# Reviewing nanobody mutations against a Vibrio oxidoreductase

The starting design is a nanobody (VHH) modelled with CDR3 lying along a strand of its target, a Vibrio Gfo/Idh/MocA family oxidoreductase, possibly just one domain of it. Every structure and binding outcome here is computed, not measured.

Target: MIKWGVIGPGRIAHNFARGISVTKDAVIHAVASRNKQRAQQFADEYRIATVYGDYQALTQDHDIDIIYIATPHAFHYEQA

Starting nanobody: QVQLQESGGGLVQAGGSLRLSCTTSGLTDDNFILSWFRQAPGEEREFVGAIFAIDGGTDYADSVKGRFTISRDNAKNTFYLQMNSLKTEDTAVYYCAAIYTIYRLDRGDFAYWGQGTQVTVSS

A model of the two together, with the target as the first chain:
Amino acid sequence: MIKWGVIGPGRIAHNFARGISVTKDAVIHAVASRNKQRAQQFADEYRIATVYGDYQALTQDHDIDIIYIATPHAFHYEQA
Amino acid sequence: QVQLQESGGGLVQAGGSLRLSCTTSGLTDDNFILSWFRQAPGEEREFVGAIFAIDGGTDYADSVKGRFTISRDNAKNTFYLQMNSLKTEDTAVYYCAAIYTIYRLDRGDFAYWGQGTQVTVSS
Repeated sequence: MIKWGVIGPGRIAHNFARGISVTKDAVIHAVASRNKQRAQQFADEYRIATVYGDYQALTQDHDIDIIYIATPHAFHYEQA
Repeated sequence: QVQLQESGGGLVQAGGSLRLSCTTSGLTDDNFILSWFRQAPGEEREFVGAIFAIDGGTDYADSVKGRFTISRDNAKNTFYLQMNSLKTEDTAVYYCAAIYTIYRLDRGDFAYWGQGTQVTVSS
């Protein structure tokens, strides 16, 4: 089971999540956004267990194998 | 190894136009976001705009919407920033970047940067 984290719940993140929902060996474990309400709405839609208000917290989650970076604003997260 | 190089910067009068180019190498699929950032002296680097390789969609900072346009020429491995109606506050070093959308935590950075090109808008 491959566990994904998602950064930036926008248009391409939704396309990614729909693809994962039909994939038997992958799940989205966590989603992160500085707008936590937006991250929570994304998590509710795709039944994601964990929501983070910042990217650094997501990257420290040891249950994540791989990250889908769906925003050009990830630069600010990398620098943090 | 991903490499990016900006070109096309220079001095331009306010109200004028300028087109920046970013030539890329080492990008072998569509799992990346191509972006422009800028940094004025004493400021943090700020987002200008992006084009998503996967679907060609674009996004822009509010301060440049309607004035700047990003486009991509896949055959030339180049993307562009067309800057119109330039203002003195657009003066900055402009950087292009490639941001991988699929990132394994055991690798280095997920963003790759060019060296920067100076744009100076005179009144």

Numbering is sequential along each chain, not by an antibody scheme.

In CDR3, T101 and Y103 form backbone hydrogen bonds with target I69 and I67, while I102 rests on target W4, I66 and Y68. Binder I33, F47, A50 and I99 surround target P72. In CDR2, F52 contacts target I12, and D55 forms a salt bridge with target R11.

Each round is compared with the parent, the best design so far.

## Round 1: I102->W/A111->S

This pair is predicted to impair binding severely. W102 meets the same target residues as the isoleucine, W4, I66 and Y68, and S111 loses a marginal contact with target E78. Elsewhere, binder T101 stops packing on target I69 and I99 leaves target P72. The bulky indole may displace CDR3, though neither mutation is tested alone.

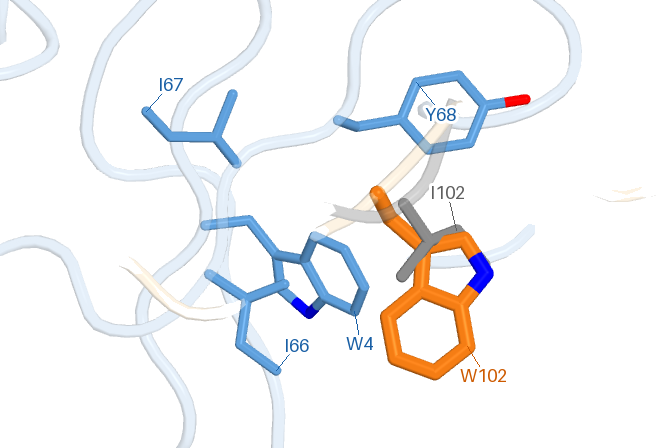
I102->W beside target W4, I66, I67 and Y68, with the old side chain gray, the new one orange and target residues blue. Only one of the repeated predictions is pictured each time, with dashes for its possible hydrogen bonds; the text follows the consensus of the predictions, so the two can differ.

## Round 2: R104->Y

Predicted affinity stays about level, so the parent is kept. Arginine and tyrosine both lie against target I66, suggesting that this CDR3 position supplies contact surface and has little need for a positive charge.

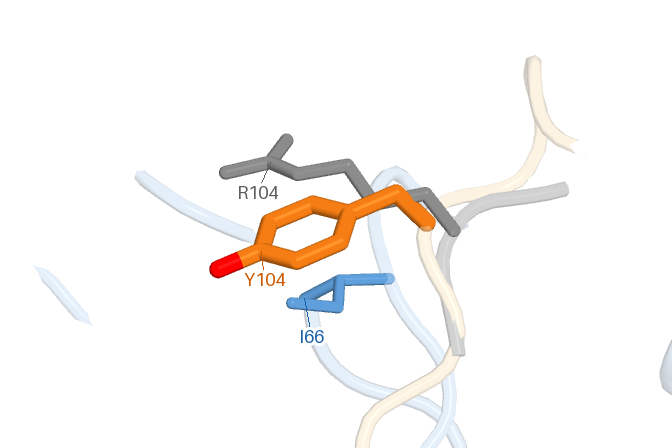
R104->Y next to target I66.

## Round 3: Y100->F

Y100->F is expected to enhance affinity and becomes the parent. Either ring only grazes target I69, so direct contacts do not explain the gain. Binder Y103 adds packing on target I67, while L105 loses target T59. Removing the hydroxyl may subtly change how CDR3 settles.

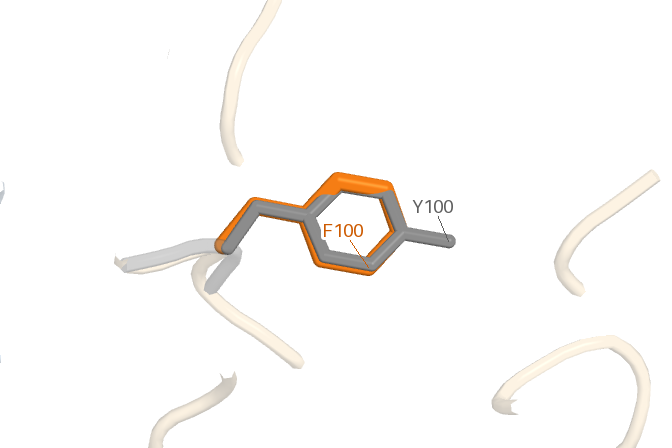
Y100->F, with no target residue close enough to draw.

## Round 4: D55->Q

A large drop in affinity is expected. The CDR2 salt bridge to target R11 disappears, and the glutamine merely brushes target I12 and Y68. Binder T101 and Y103 also lose their packing on target I69. Since this mutation stands alone, it suggests that the charge pair helps seat the wider interface.

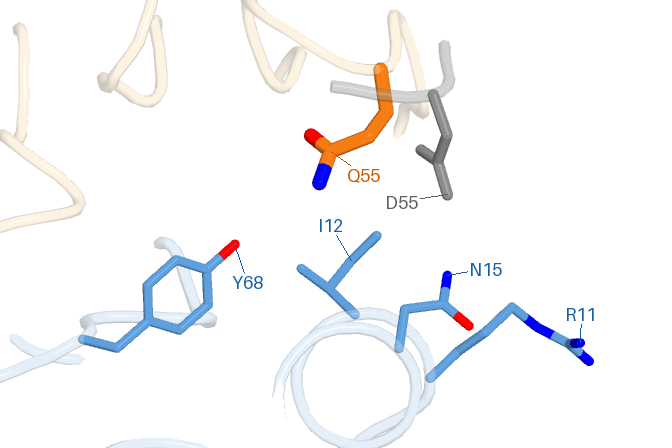
D55->Q among target R11, I12, N15 and Y68.

## Round 5: L105->F

This mutation is predicted to leave binding essentially unchanged and is not adopted. The parent's leucine contacts target I64 and I67; phenylalanine keeps both and adds D65. There seems to be room here, but little reward for extra hydrophobic bulk.

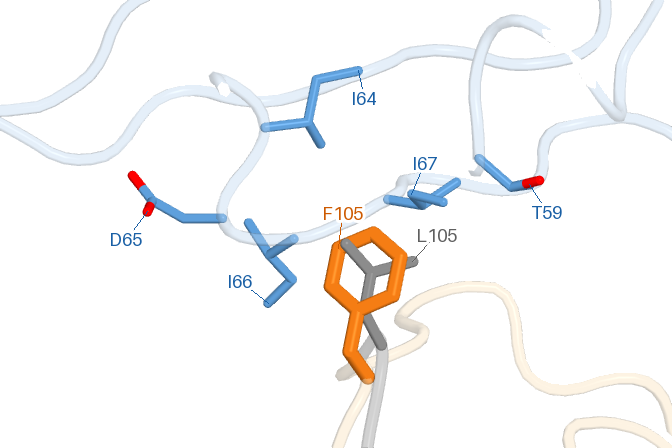
L105->F with target T59, I64, D65, I66 and I67.

## Round 6: G57->S/F100->Y

Together these are expected to reduce affinity sharply. In CDR2, S57 hydrogen bonds to target R11, which the glycine hardly reached, and position 100 still just skims target I69. Restoring tyrosine undoes round 3, and serine might strain a turn suited to glycine, but the contacts do not account for the loss.

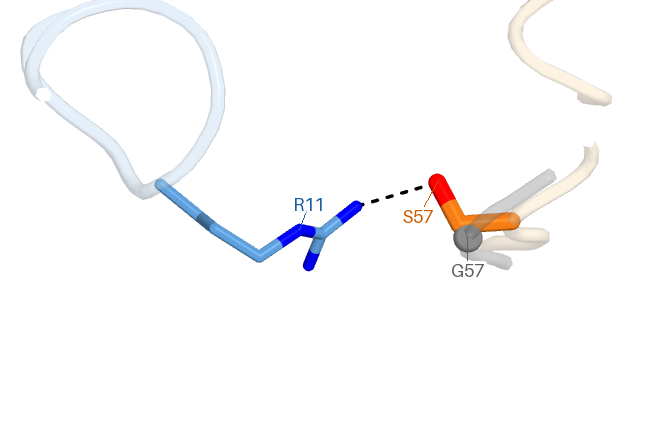
G57->S near target R11.

## Round 7: T101->W/D109->R

Binding is predicted to be badly impaired, and the variant has no reliable placement. In the parent, T101 fits against target Y68 and I69 within the strand pairing, where tryptophan may be too large. Arginine at 109 could in principle relieve repulsion between binder D109 and target E78, but any such benefit is hidden.

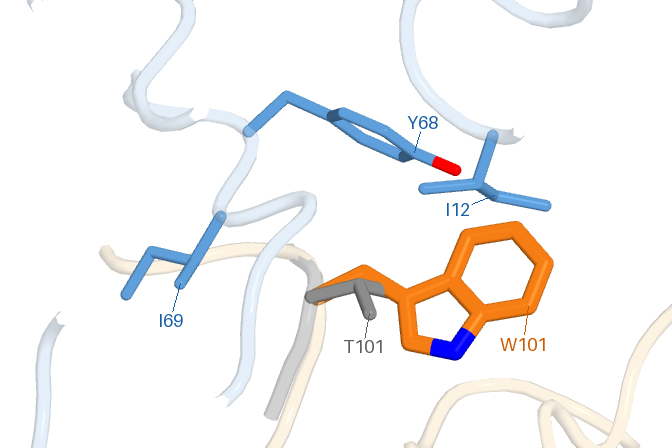
T101->W beside target I12, Y68 and I69.

## Round 8: D55->N/T101->L

The pair is expected to reduce affinity greatly, leaving the binding mode uncertain. Asparagine resembles aspartate in shape but lacks the charge that pairs with target R11. Leucine replaces a small, beta-branched residue well suited to the strand beside target I69. Either could contribute.

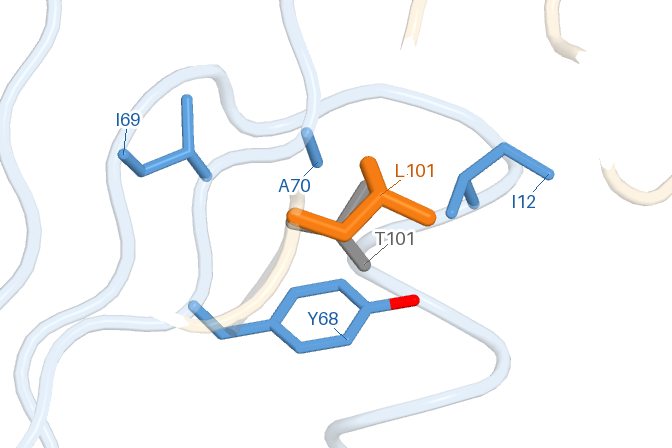
T101->L with target I12, Y68, I69 and A70.

## Round 9: A111->K

Little change in binding is predicted, and the parent stays. The alanine, near the end of CDR3, rests on target F75; lysine instead hydrogen bonds to the backbone of target A74. Binder F37 and W113 lose target F75, and F110 loses target A74, so the new bond may simply offset lost packing.

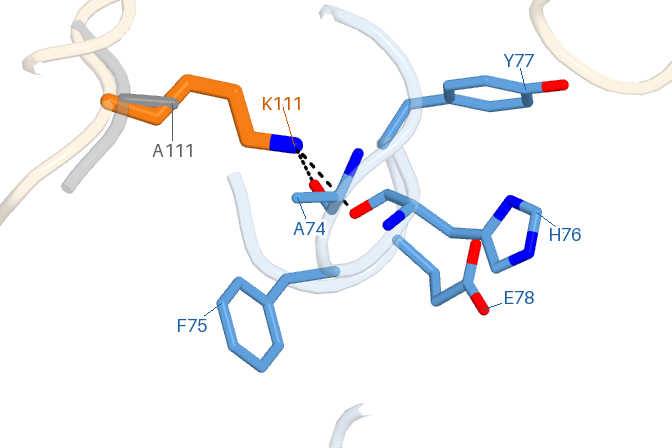
A111->K alongside target A74, F75, H76, Y77 and E78.

## Round 10: S35->K/D109->K

These lysines are predicted to impair binding heavily. S35 in CDR1 scarcely meets target P72, whereas K35 packs there and bonds to the target backbone at P72 and A74. K109 trades a like-charge approach to target E78 for contact with A80. Binder I33, F37 and F47 lose target T71, F75 and P72 respectively, perhaps because K35 crowds this loop.

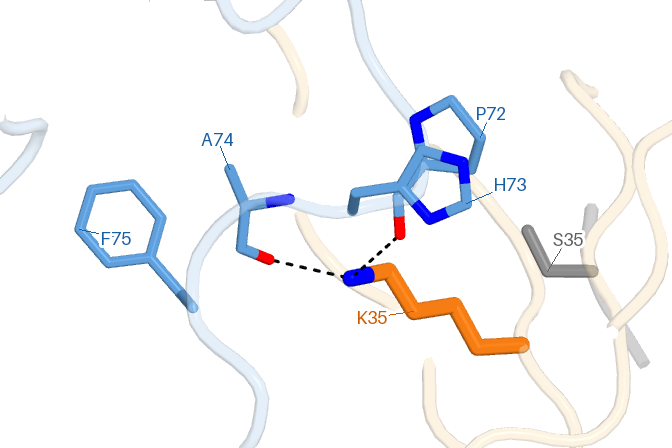
S35->K against target P72, H73, A74 and F75.

## Round 11: D55->L/D109->R

Expected affinity falls steeply. L55 packs against target R11, I12 and N15 and makes a backbone hydrogen bond to R11, but the salt bridge is gone. R109 hardly reaches target E78, so reversing that charge creates no replacement pair. The result fits round 4, although the two effects cannot be separated.

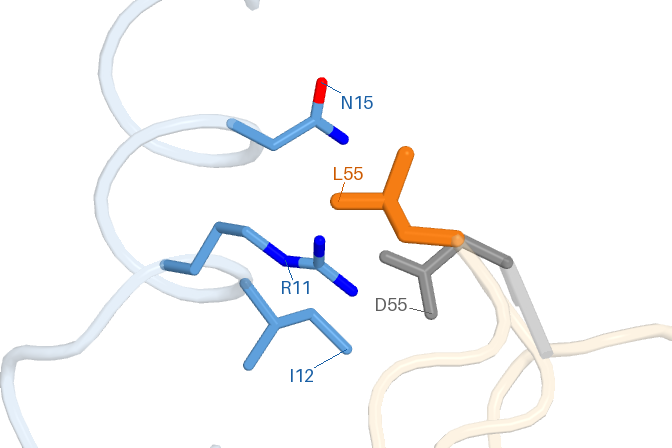
D55->L beside target R11, I12 and N15.

## Round 12: I99->D

On its own, I99->D is predicted to impair binding drastically, and no dependable pose emerges. The CDR3 isoleucine sits against the nonpolar ring of target P72. Aspartate would put a charge in that hydrophobic contact, probably at a high cost in lost hydration.

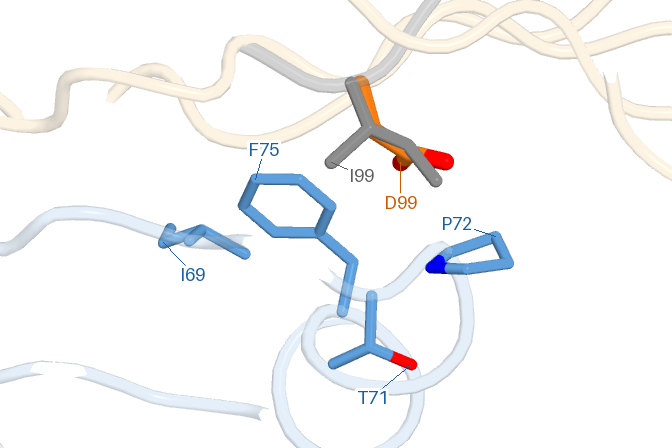
I99->D among target I69, T71, P72 and F75.

## Round 13: F52->G/G57->Q

This CDR2 combination is expected to reduce affinity substantially, with no trustworthy docking arrangement. Glycine removes the ring that covers target I12, and glutamine adds bulk where G57 passes near target R11. Lost packing and an altered loop shape are both plausible causes.

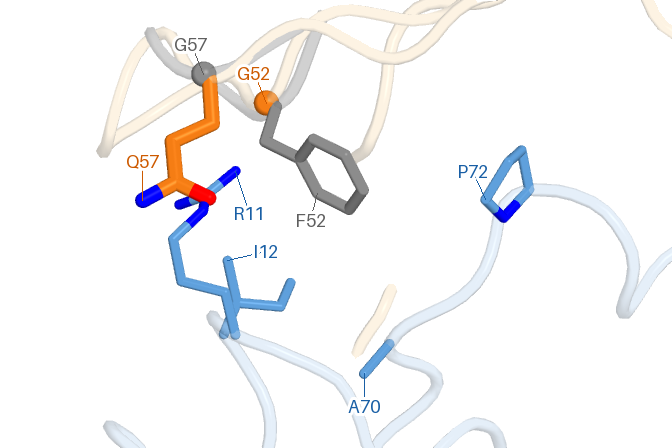
F52->G/G57->Q laid onto the parent's pose, with target R11, I12, A70 and P72.

## Round 14: I33->L/D55->R

The prediction is for severely impaired binding, without a well-defined complex. In the parent, I33 of CDR1 lies across target A70, T71 and P72, and leucine changes its branching. R55 would face target R11 with a like charge. Repulsion is the likelier explanation, but leucine is not cleared.

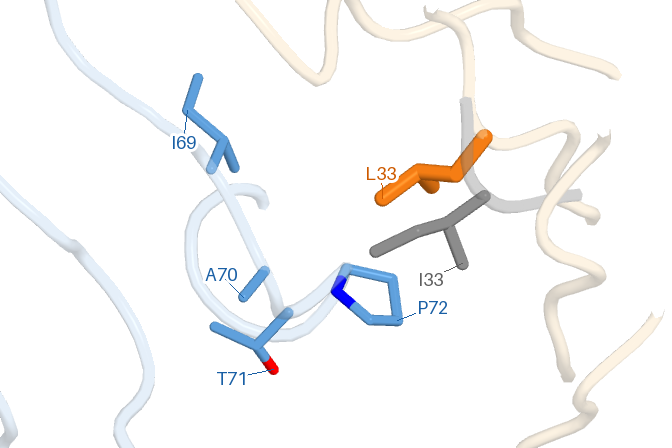
I33->L with target I69, A70, T71 and P72.

## Round 15: F52->V/L105->K

Affinity is expected to be greatly reduced. V52 still contacts target I12, with a smaller side chain. K105 keeps the leucine's packing on target I64 and I67 and adds hydrogen bonds to the target backbone at T59 and D61. Losing aromatic surface at 52 may outweigh those bonds, though the contacts alone do not show it.

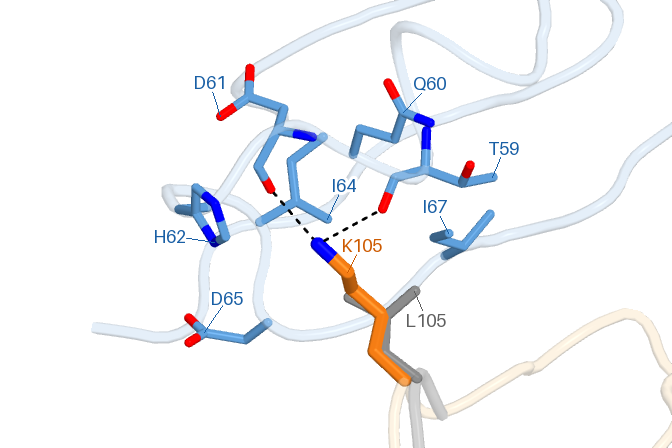
L105->K with target T59, Q60, D61, H62, I64, D65 and I67.

## Round 16: L105->R/F110->Y

This pair is predicted to improve binding, and both mutations enter the parent. R105 exchanges packing on target I64 and I67 for hydrogen bonds to the target backbone at T59, D61 and I64. Its guanidinium suits the carbonyl oxygens exposed where a helix gives way to a loop. Y110 keeps target I69 and F75 but loses A74 and E78. The arginine's bonds are a plausible source of the gain, but neither mutation is isolated.

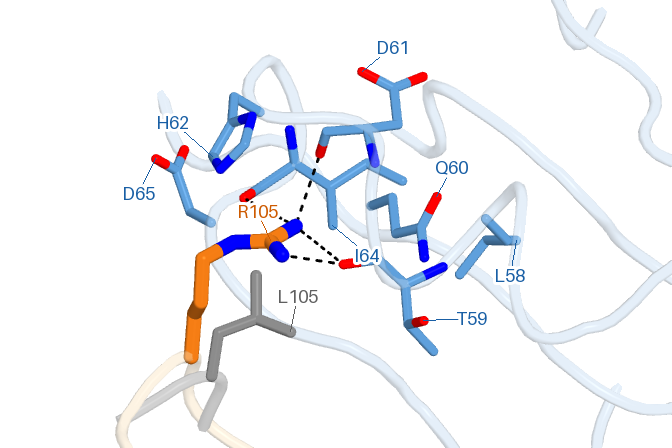
L105->R with target L58, T59, Q60, D61, H62, I64 and D65.

## Round 17: F52->S/T101->S

The two serines are expected to reduce affinity markedly, and the pose becomes unreliable. The parent's F52 spans target I12 and P72, while T101 contacts target Y68 and I69. Serine can still make backbone bonds, so lost nonpolar surface at either site is a reasonable explanation.

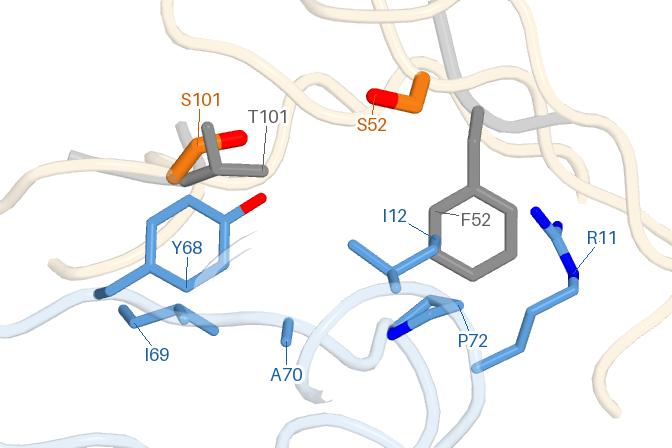
F52->S/T101->S with target R11, I12, Y68, I69, A70 and P72.

## Round 18: I33->V/T101->W

Major impairment of binding is predicted, with no convincing orientation on the target. Valine shortens the side chain resting on target T71 and P72, and tryptophan adds bulk beside target Y68 and I69. Sharing W101 with round 7 casts suspicion on it, without proving valine harmless.

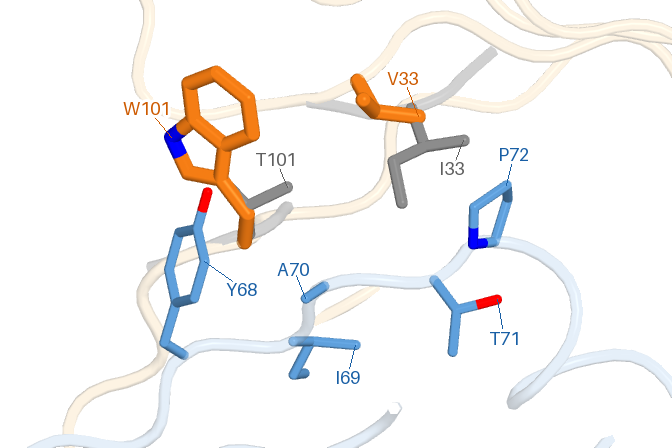
I33->V/T101->W beside target Y68, I69, A70, T71 and P72.

## Round 19: I33->D/R105->K

These mutations are expected to reduce affinity strongly. D33 gives up the isoleucine's packing on target T71 and P72, only grazing I69 and P72. K105 keeps the bonds to target T59 and D61 and packs on I64 and I67, but lacks arginine's bond to I64. Binder T101 also loses its packing on the target strand. Either substitution could be responsible.

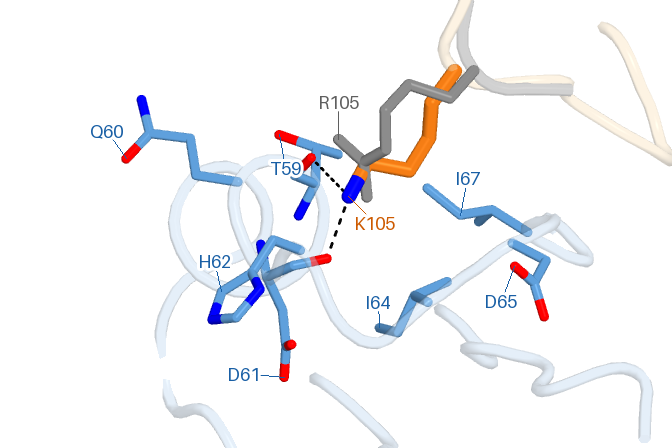
R105->K with target T59, Q60, D61, H62, I64, D65 and I67.

## The final design

The best design comes from round 16 and carries Y100->F/L105->R/F110->Y. It is predicted to bind better than the starting nanobody, with moderate confidence in the modelled interface.

Final nanobody: QVQLQESGGGLVQAGGSLRLSCTTSGLTDDNFILSWFRQAPGEEREFVGAIFAIDGGTDYADSVKGRFTISRDNAKNTFYLQMNSLKTEDTAVYYCAAIFTIYRRDRGDYAYWGQGTQVTVSS

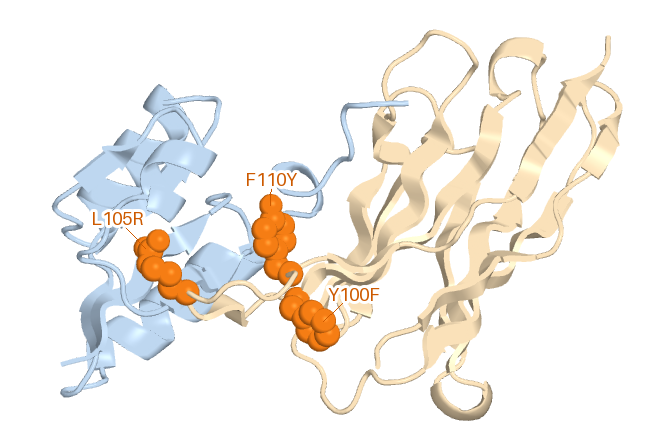
The final complex, with the target pale blue, the binder pale orange and side chains changed from the start as orange spheres.

## What this target wants from a binder

The predictions favor a CDR3 paired with the target strand at I67 and I69, keeping binder T101, I102 and Y103. The clearest side-chain preferences, each from a single mutation, are aspartate at binder 55 facing target R11, a nonpolar isoleucine at 99 against target P72, and phenylalanine over tyrosine at 100.

Paired mutations give weaker support for keeping binder I33 against target P72, an aromatic F52 over target I12, and small residues at 35 and 57. Arginine at 105, bonding to the target loop's backbone, is favored together with tyrosine at 110. Binder positions 104 and 111 tolerate tyrosine and lysine respectively, without predicted gain.

The models argue against removing the charge at binder 55, placing charges against target P72, or putting tryptophan at 101 or 102. No variant with a positive residue at binder 109 fares well, although each carries another mutation. An added hydrogen bond is not enough by itself to predict a gain, particularly when existing packing is lost.